Researcher: The target is an acyl carrier protein from Bacteroidota: MENFKKTFDKLLIDTLGISQEDIKFDVHFTNDLGADSLDLVELTIEFEKVFKITIPDKDVEQLQTIGDVESYLKKQVELCLKY

The starting design is a 69-residue minibinder: SRKPRPHPVTYEEAKAMLEYLLGSGMPMVRRNAALLYAELEKHADSPRAAEIFERIMDIAEKLLDIANQ

Structure prediction before any mutation:
Amino acid sequence: MENFKKTFDKLLIDTLGISQEDIKFDVHFTNDLGADSLDLVELTIEFEKVFKITIPDKDVEQLQTIGDVESYLKKQVELCLKY
Amino acid sequence: SRKPRPHPVTYEEAKAMLEYLLGSGMPMVRRNAALLYAELEKHADSPRAAEIFERIMDIAEKLLDIANQ
Repeated sequence: MENFKKTFDKLLIDTLGISQEDIKFDVHFTNDLGADSLDLVELTIEFEKVFKITIPDKDVEQLQTIGDVESYLKKQVELCLKY
Repeated sequence: SRKPRPHPVTYEEAKAMLEYLLGSGMPMVRRNAALLYAELEKHADSPRAAEIFERIMDIAEKLLDIANQ
């Protein structure tokens, strides 16, 4: 598996159709990138598939920025590897 | 997938696919199918319903591929 950041950035680019320059920690999916609810479901599916996790609804609702998702996934991946 | 469909996706077709996926043994498939089902119902009478049904079906096909692995 490629390193986390490369994989994470590629999924954002491929799923949302954004460029590498758009990927910044404080960028909001809805407010800055114009993502709608279906875009967010699709993105969630891709992250769950690639990182082999399940993201509960309550957690998805709290993930508003690229940085929110990046931090969340790092934590989930680290927890799976340790246990 | 981006494959063209021979006719527009109907509400009933999208619903049937999602109901099938809701019966999946995989938790991530069931959960995402439920989210898509909520979006389907939210937009059933939307002026852009046909476009939304197409998007839902495209995403549901990704879940179907996962469920079949």

How does it sit on the target?

Modeller: Every structure and binding effect here is a prediction, and none of these binders has been made or measured. The binder lays its second and third helices against an acidic, mostly helical surface. Its Leu35, Leu36, Ile52, Ile56, Ile59 and Leu63 cover a hydrophobic strip formed by target Leu38, Val41 and Ile45. Around that strip, binder Arg55 forms salt bridges with target Asp36 and Asp39, Lys62 with target Glu42 and Glu46, and Arg31 with target Asp57.

Researcher: Could Met28Gln with Arg55Asn cost the binder some of its grip?

Modeller: Yes, the predicted grip loosens greatly. Binder Asn55 still touches target Leu38 but, short and neutral, loses both salt bridges. Gln28 trades packing on target Glu48 for a hydrogen bond to target Thr54, and binder Glu39 loses its hydrogen bond to target Ser37. The missing charge is a plausible cause, though the substitutions can't be separated.

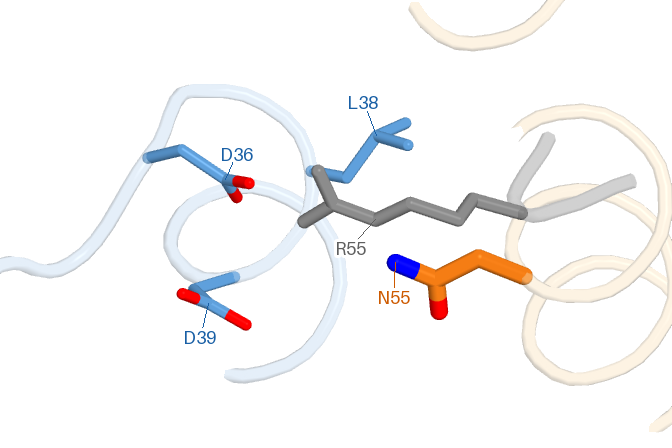
Binder Arg55Asn beside target Asp36, Leu38 and Asp39, with the old side chain gray, the new one orange and target residues blue. Each close-up shows one of several predicted models, with close polar atoms joined by dashes; the text counts only contacts that most of the models share.

Researcher: Is binding impaired by Arg31Glu with Ile56Met?

Modeller: No, it's predicted to be roughly preserved. Binder Glu31 replaces the salt bridge to target Asp57 with a like-charge approach, but hydrogen-bonds to that residue's backbone. Met56 keeps the contact with target Leu38, while binder Leu35 and Glu39 gain packing on target Asp57 and Ser37, respectively. That salt bridge seems dispensable, or the gains offset it. The starting design remains the best design so far.

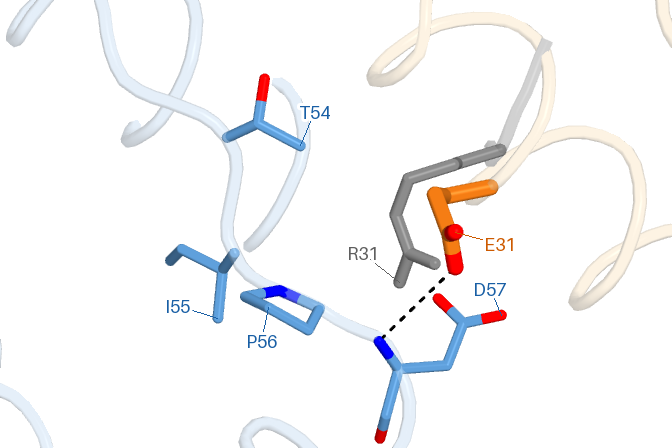
Binder Arg31Glu beside target Thr54, Ile55, Pro56 and Asp57.

Researcher: Should the candidate with Arg55Lys and Ile59Tyr be considered a downgrade?

Modeller: Yes, a large predicted downgrade. Binder Lys55 keeps both salt bridges, and Tyr59 still packs on target Leu38 and Glu42, adding a hydrogen bond to the latter. The contacts don't explain the drop. Tyrosine may be too bulky here, or lysine a poor stand-in for arginine's broad charged group.

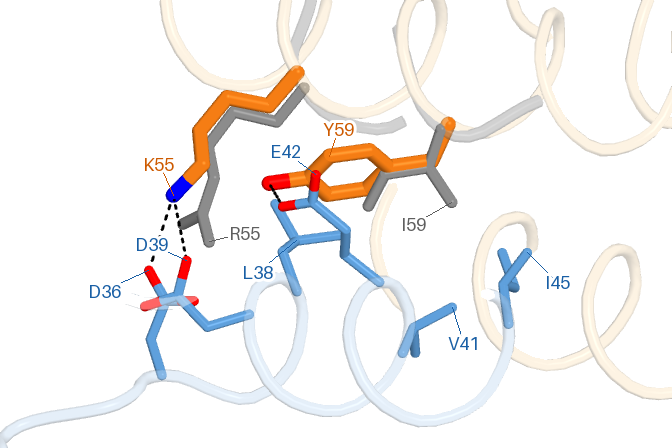
Binder Ile59Tyr and Arg55Lys beside target Asp36, Leu38, Asp39, Val41, Glu42 and Ile45.

Researcher: Should I expect Asn32Ala with Arg55Tyr to leave binding intact, or change it?

Modeller: Expect a change, much for the worse. Binder Ala32 still touches target Ile45 but can't make asparagine's hydrogen bond to target Glu48. Tyr55 hydrogen-bonds to target Asp39 and Glu42, yet neutral bonds may be poor compensation for salt bridges on so acidic a surface.

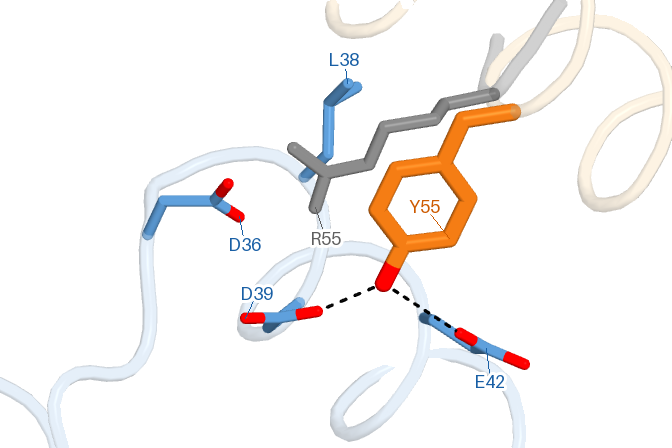
Binder Arg55Tyr beside target Asp36, Leu38, Asp39 and Glu42.

Researcher: Could Leu35Val with Glu39Tyr weaken the binder's hold?

Modeller: Yes, the modelled hold weakens. Binder Val35, though shorter, still reaches target Val41. Tyr39 lies against target Ser37 and Leu38 but lacks glutamate's hydrogen bond to the serine. That bond may matter more than the added ring contact.

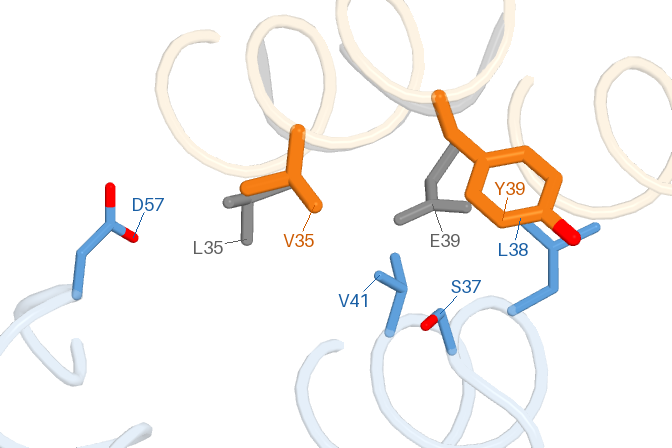
Binder Glu39Tyr and Leu35Val beside target Ser37, Leu38, Val41 and Asp57.

Researcher: Do Arg55Trp and Lys62Asn impair binding?

Modeller: Yes, severely, in the prediction. Binder Trp55 spreads over target Asp36, Leu38 and Asp39 and hydrogen-bonds to target Glu42, while Asn62 hydrogen-bonds to target Glu46 and Lys49. Both positions stay in contact but lose their salt bridges, which suggests that touching these acidic patches is no substitute for matching their charge.

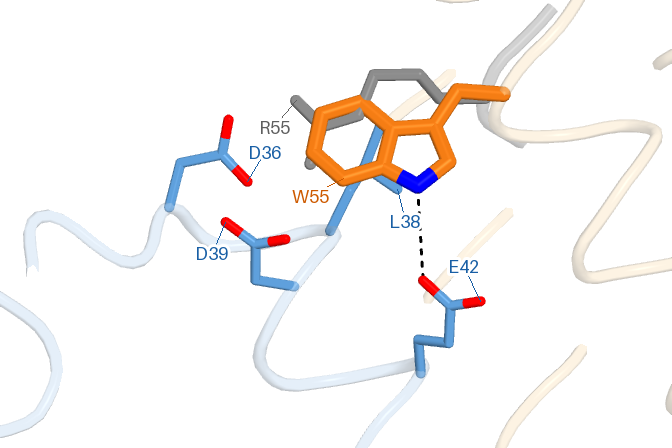
Binder Arg55Trp beside target Asp36, Leu38, Asp39 and Glu42.

Researcher: Is Ile59Val with Leu63Val a downgrade from the best design so far?

Modeller: Yes, a steep computed downgrade. Each side chain loses just one carbon, but binder Val59 no longer reaches target Leu38, and Val63 only grazes target Ile45. The hydrophobic strip is probably left poorly covered, and valine also suits a helix less well than leucine.

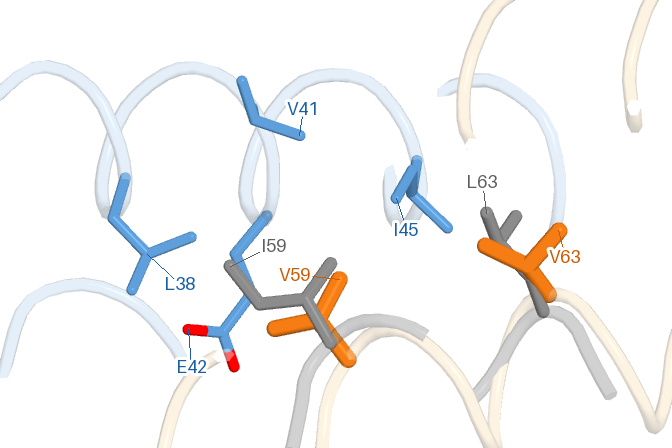
Binder Ile59Val and Leu63Val beside target Leu38, Val41, Glu42 and Ile45.

Researcher: Would Asn32Phe with His43Val leave binding intact, or change it?

Modeller: Change it for the better, by the prediction. Binder Phe32 gives up the hydrogen bond to target Glu48 and rests across target Thr44, Ile45 and Glu48. Binder Met28 gains contact with target Ile45, and Arg31 leaves target Asp57, pairing with target Glu48 instead. Position 43 has no lasting target contact before or after, so the ring's wider hydrophobic cover is the likelier cause, though it isn't isolated. Both substitutions carry forward in the best design so far.

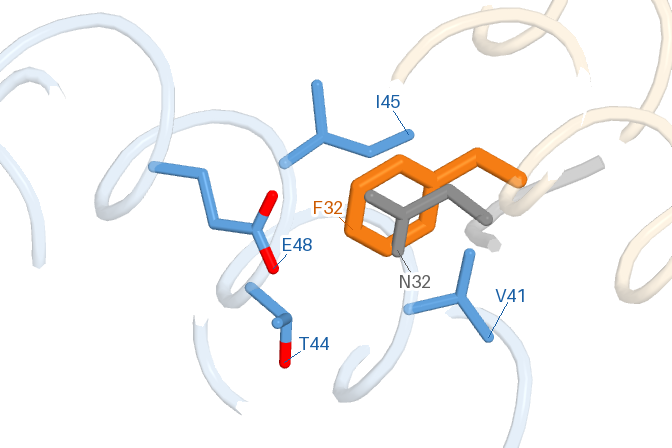
Binder Asn32Phe beside target Val41, Thr44, Ile45 and Glu48.

Researcher: Could Arg31Val with Lys62Asp cost that design some grip?

Modeller: Yes, it is predicted to lose a great deal. Binder Val31 drops the salt bridge to target Glu48 and keeps no stable contact. Asp62 puts a negative charge next to target Glu42 and Glu46, likely turning attraction into repulsion. Binder Ile52 also slips off target Leu38.

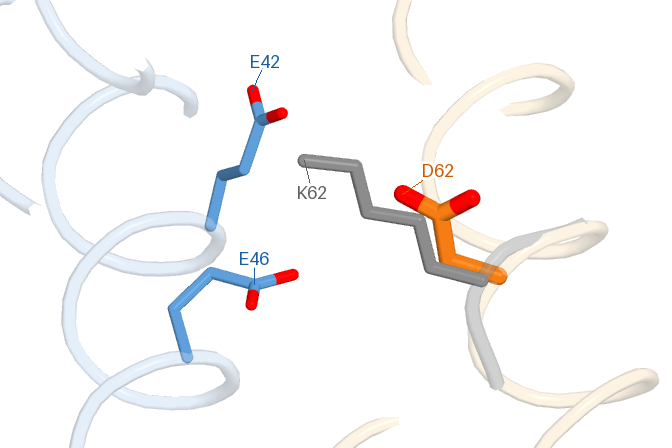
Binder Lys62Asp beside target Glu42 and Glu46.

Researcher: Is binding impaired by Leu35Val with Leu63Trp?

Modeller: Yes, predicted binding is heavily impaired. The leucines sat on target Val41 and Ile45, but this candidate has no reliable placement on the target, so its contacts can't be read. Binder Val35 still allowed a placement earlier, which hints that tryptophan is too large for position 63.

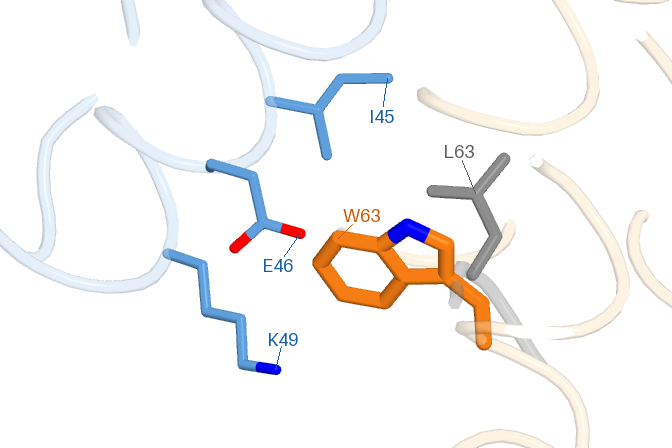
Binder Leu63Trp beside target Ile45, Glu46 and Lys49.

Researcher: Should Glu39Asp with Lys62Thr count as a downgrade?

Modeller: Yes, a computed downgrade. Binder Asp39 keeps its charge but loses the hydrogen bond to target Ser37, perhaps through shorter reach. Thr62 has no salt bridges and merely brushes target Ile45 and Glu46. Binder Leu35 and Leu36 also come off target Val41, so both polar and hydrophobic contacts suffer.

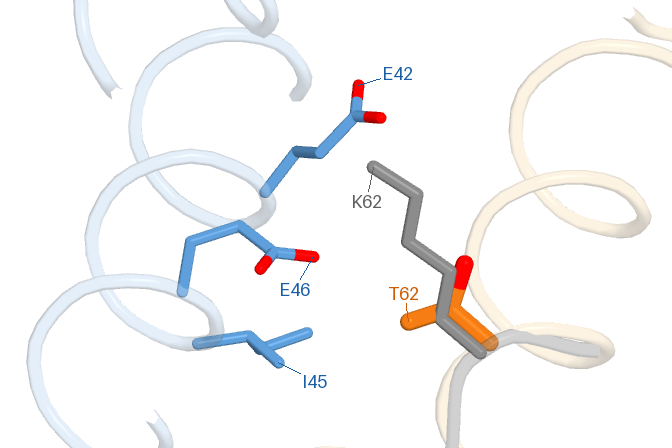
Binder Lys62Thr beside target Glu42, Ile45 and Glu46.

Researcher: Should I expect Leu35Phe with Ile66Leu to preserve binding, or change it?

Modeller: Expect it to change for the worse. Binder Phe35 touches target Ser37 as well as Val41, and Leu66 stays against target Lys49. However, binder Leu36 loses target Val41, and Ile52 loses target Leu38. The ring may gain its own contact by displacing its neighbours from the strip.

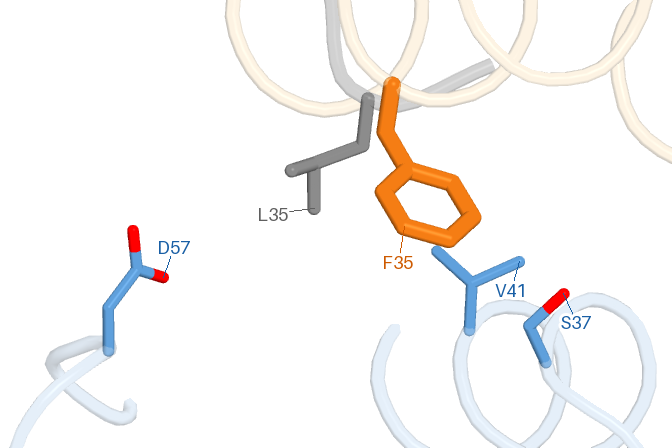
Binder Leu35Phe beside target Ser37, Val41 and Asp57.

Researcher: Could Phe32His with Glu39Arg loosen the grip?

Modeller: Yes, the modelled grip loosens. Binder His32, smaller and more polar, keeps only target Ile45 of phenylalanine's partners. Arg39 loses the hydrogen bond to target Ser37 without finding a salt bridge, and binder Ile52 leaves target Leu38. Extra positive charge evidently doesn't guarantee a gain, even on an acidic target.

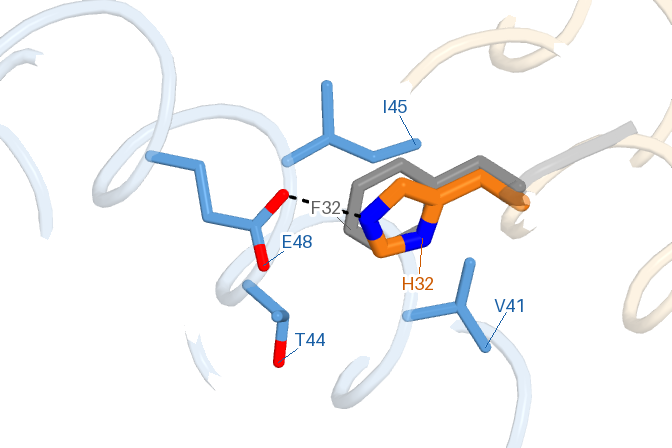
Binder Phe32His beside target Val41, Thr44, Ile45 and Glu48.

Researcher: Does binding suffer with Arg31Gln and Phe32Tyr?

Modeller: Yes, it is predicted to suffer greatly. Binder Tyr32 keeps the ring's packing and adds a hydrogen bond to target Glu48. Gln31 exchanges the salt bridge to that glutamate for a hydrogen bond to target Asp57, and binder Leu35 loses target Val41. Those losses, or the cost of taking a hydroxyl out of water, may contribute, but the contacts don't fully explain so large a drop.

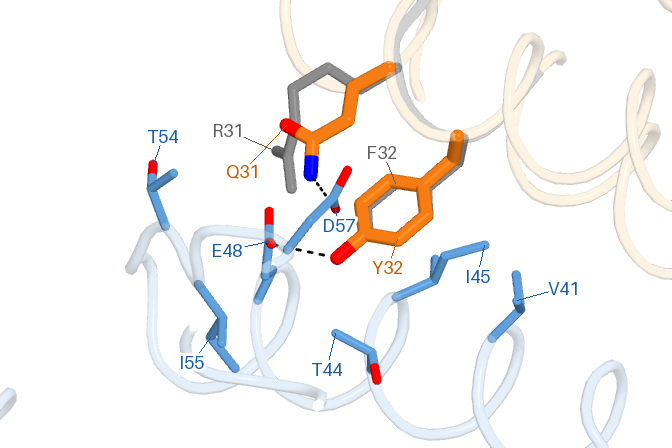
Binder Phe32Tyr and Arg31Gln beside target Val41, Thr44, Ile45, Glu48, Thr54, Ile55 and Asp57.

Researcher: Is the candidate with Leu36Met and Leu63Met a downgrade?

Modeller: Yes, a major one in the prediction. Binder Met63 still lies on target Ile45, but Met36 only skims target Leu38 and Val41, where leucine sat against the valine. Methionine is hydrophobic too, yet its flexible, unbranched chain may fit the strip less snugly.

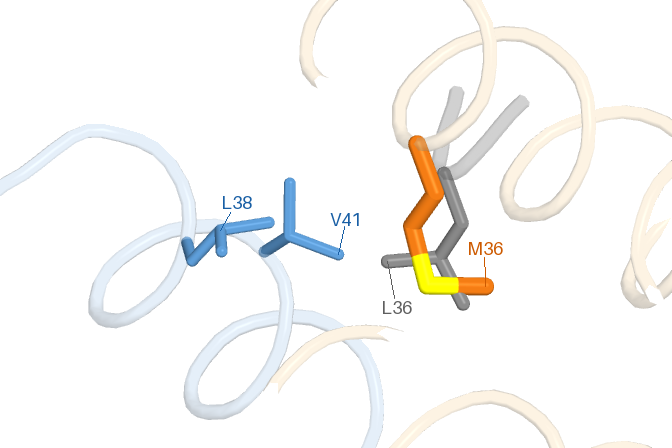
Binder Leu36Met beside target Leu38 and Val41.

Researcher: Will Arg31Lys with Leu35Lys leave binding intact, or change it?

Modeller: Change it for the better, as modelled. Binder Lys31 keeps the salt bridge to target Glu48 and adds a hydrogen bond to the backbone of target Ile55. Lys35 retains leucine's contact with target Val41 while forming a salt bridge to target Asp57. Lysine probably suits this edge of the strip because it offers both a hydrocarbon stem and a charged tip, though the two substitutions share the credit. Both carry forward.

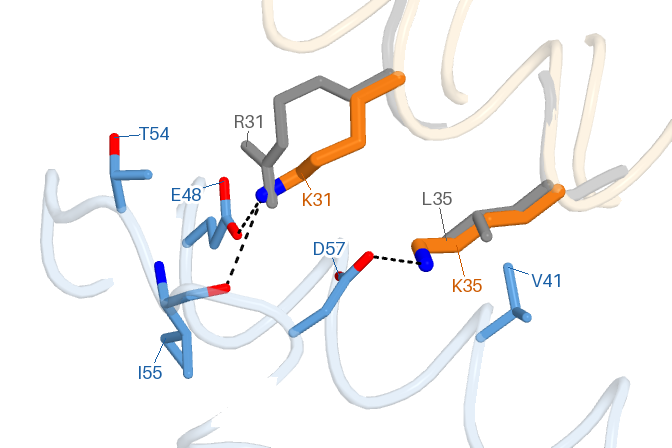
Binder Arg31Lys and Leu35Lys beside target Val41, Glu48, Thr54, Ile55 and Asp57.

Researcher: Which design is best overall?

Modeller: That last candidate, carrying Arg31Lys, Asn32Phe, Leu35Lys and His43Val. It is predicted to bind far better than the start, with a confidently modelled interface. Its sequence is: SRKPRPHPVTYEEAKAMLEYLLGSGMPMVRKFAAKLYAELEKVADSPRAAEIFERIMDIAEKLLDIANQ

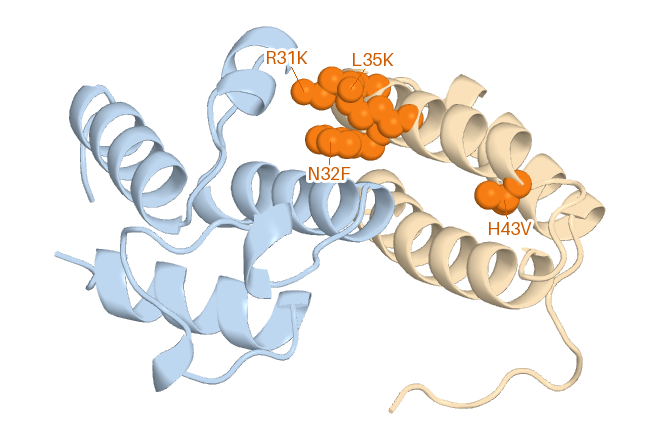
The final complex, with the target pale blue, the binder pale orange and side chains that differ from the start as orange spheres.

Researcher: What does this target want from a binder?

Modeller: The predictions favor close hydrophobic cover bordered by well-placed positive charges, with the caution that substitutions always came in pairs. Binder Ile52, Ile56 and Ile59 cover target Leu38, Leu36 covers target Val41, and Phe32, Met28 and Leu63 surround target Ile45. Ile66 adds packing on target Lys49.

At the border, they favor binder Arg55 facing target Asp36 and Asp39, Lys62 facing target Glu42 and Glu46, Lys31 facing target Glu48, and Lys35 reaching over target Val41 to Asp57. Binder position 39 does best as glutamate, hydrogen-bonded to target Ser37.

They argue against replacing binder Arg55, removing or reversing the charge at 62, putting a more polar ring at 32, or changing side-chain size or shape at 36, 59 and 63. An added hydrogen bond gives little assurance of better predicted binding when packing or a salt bridge is lost along with it.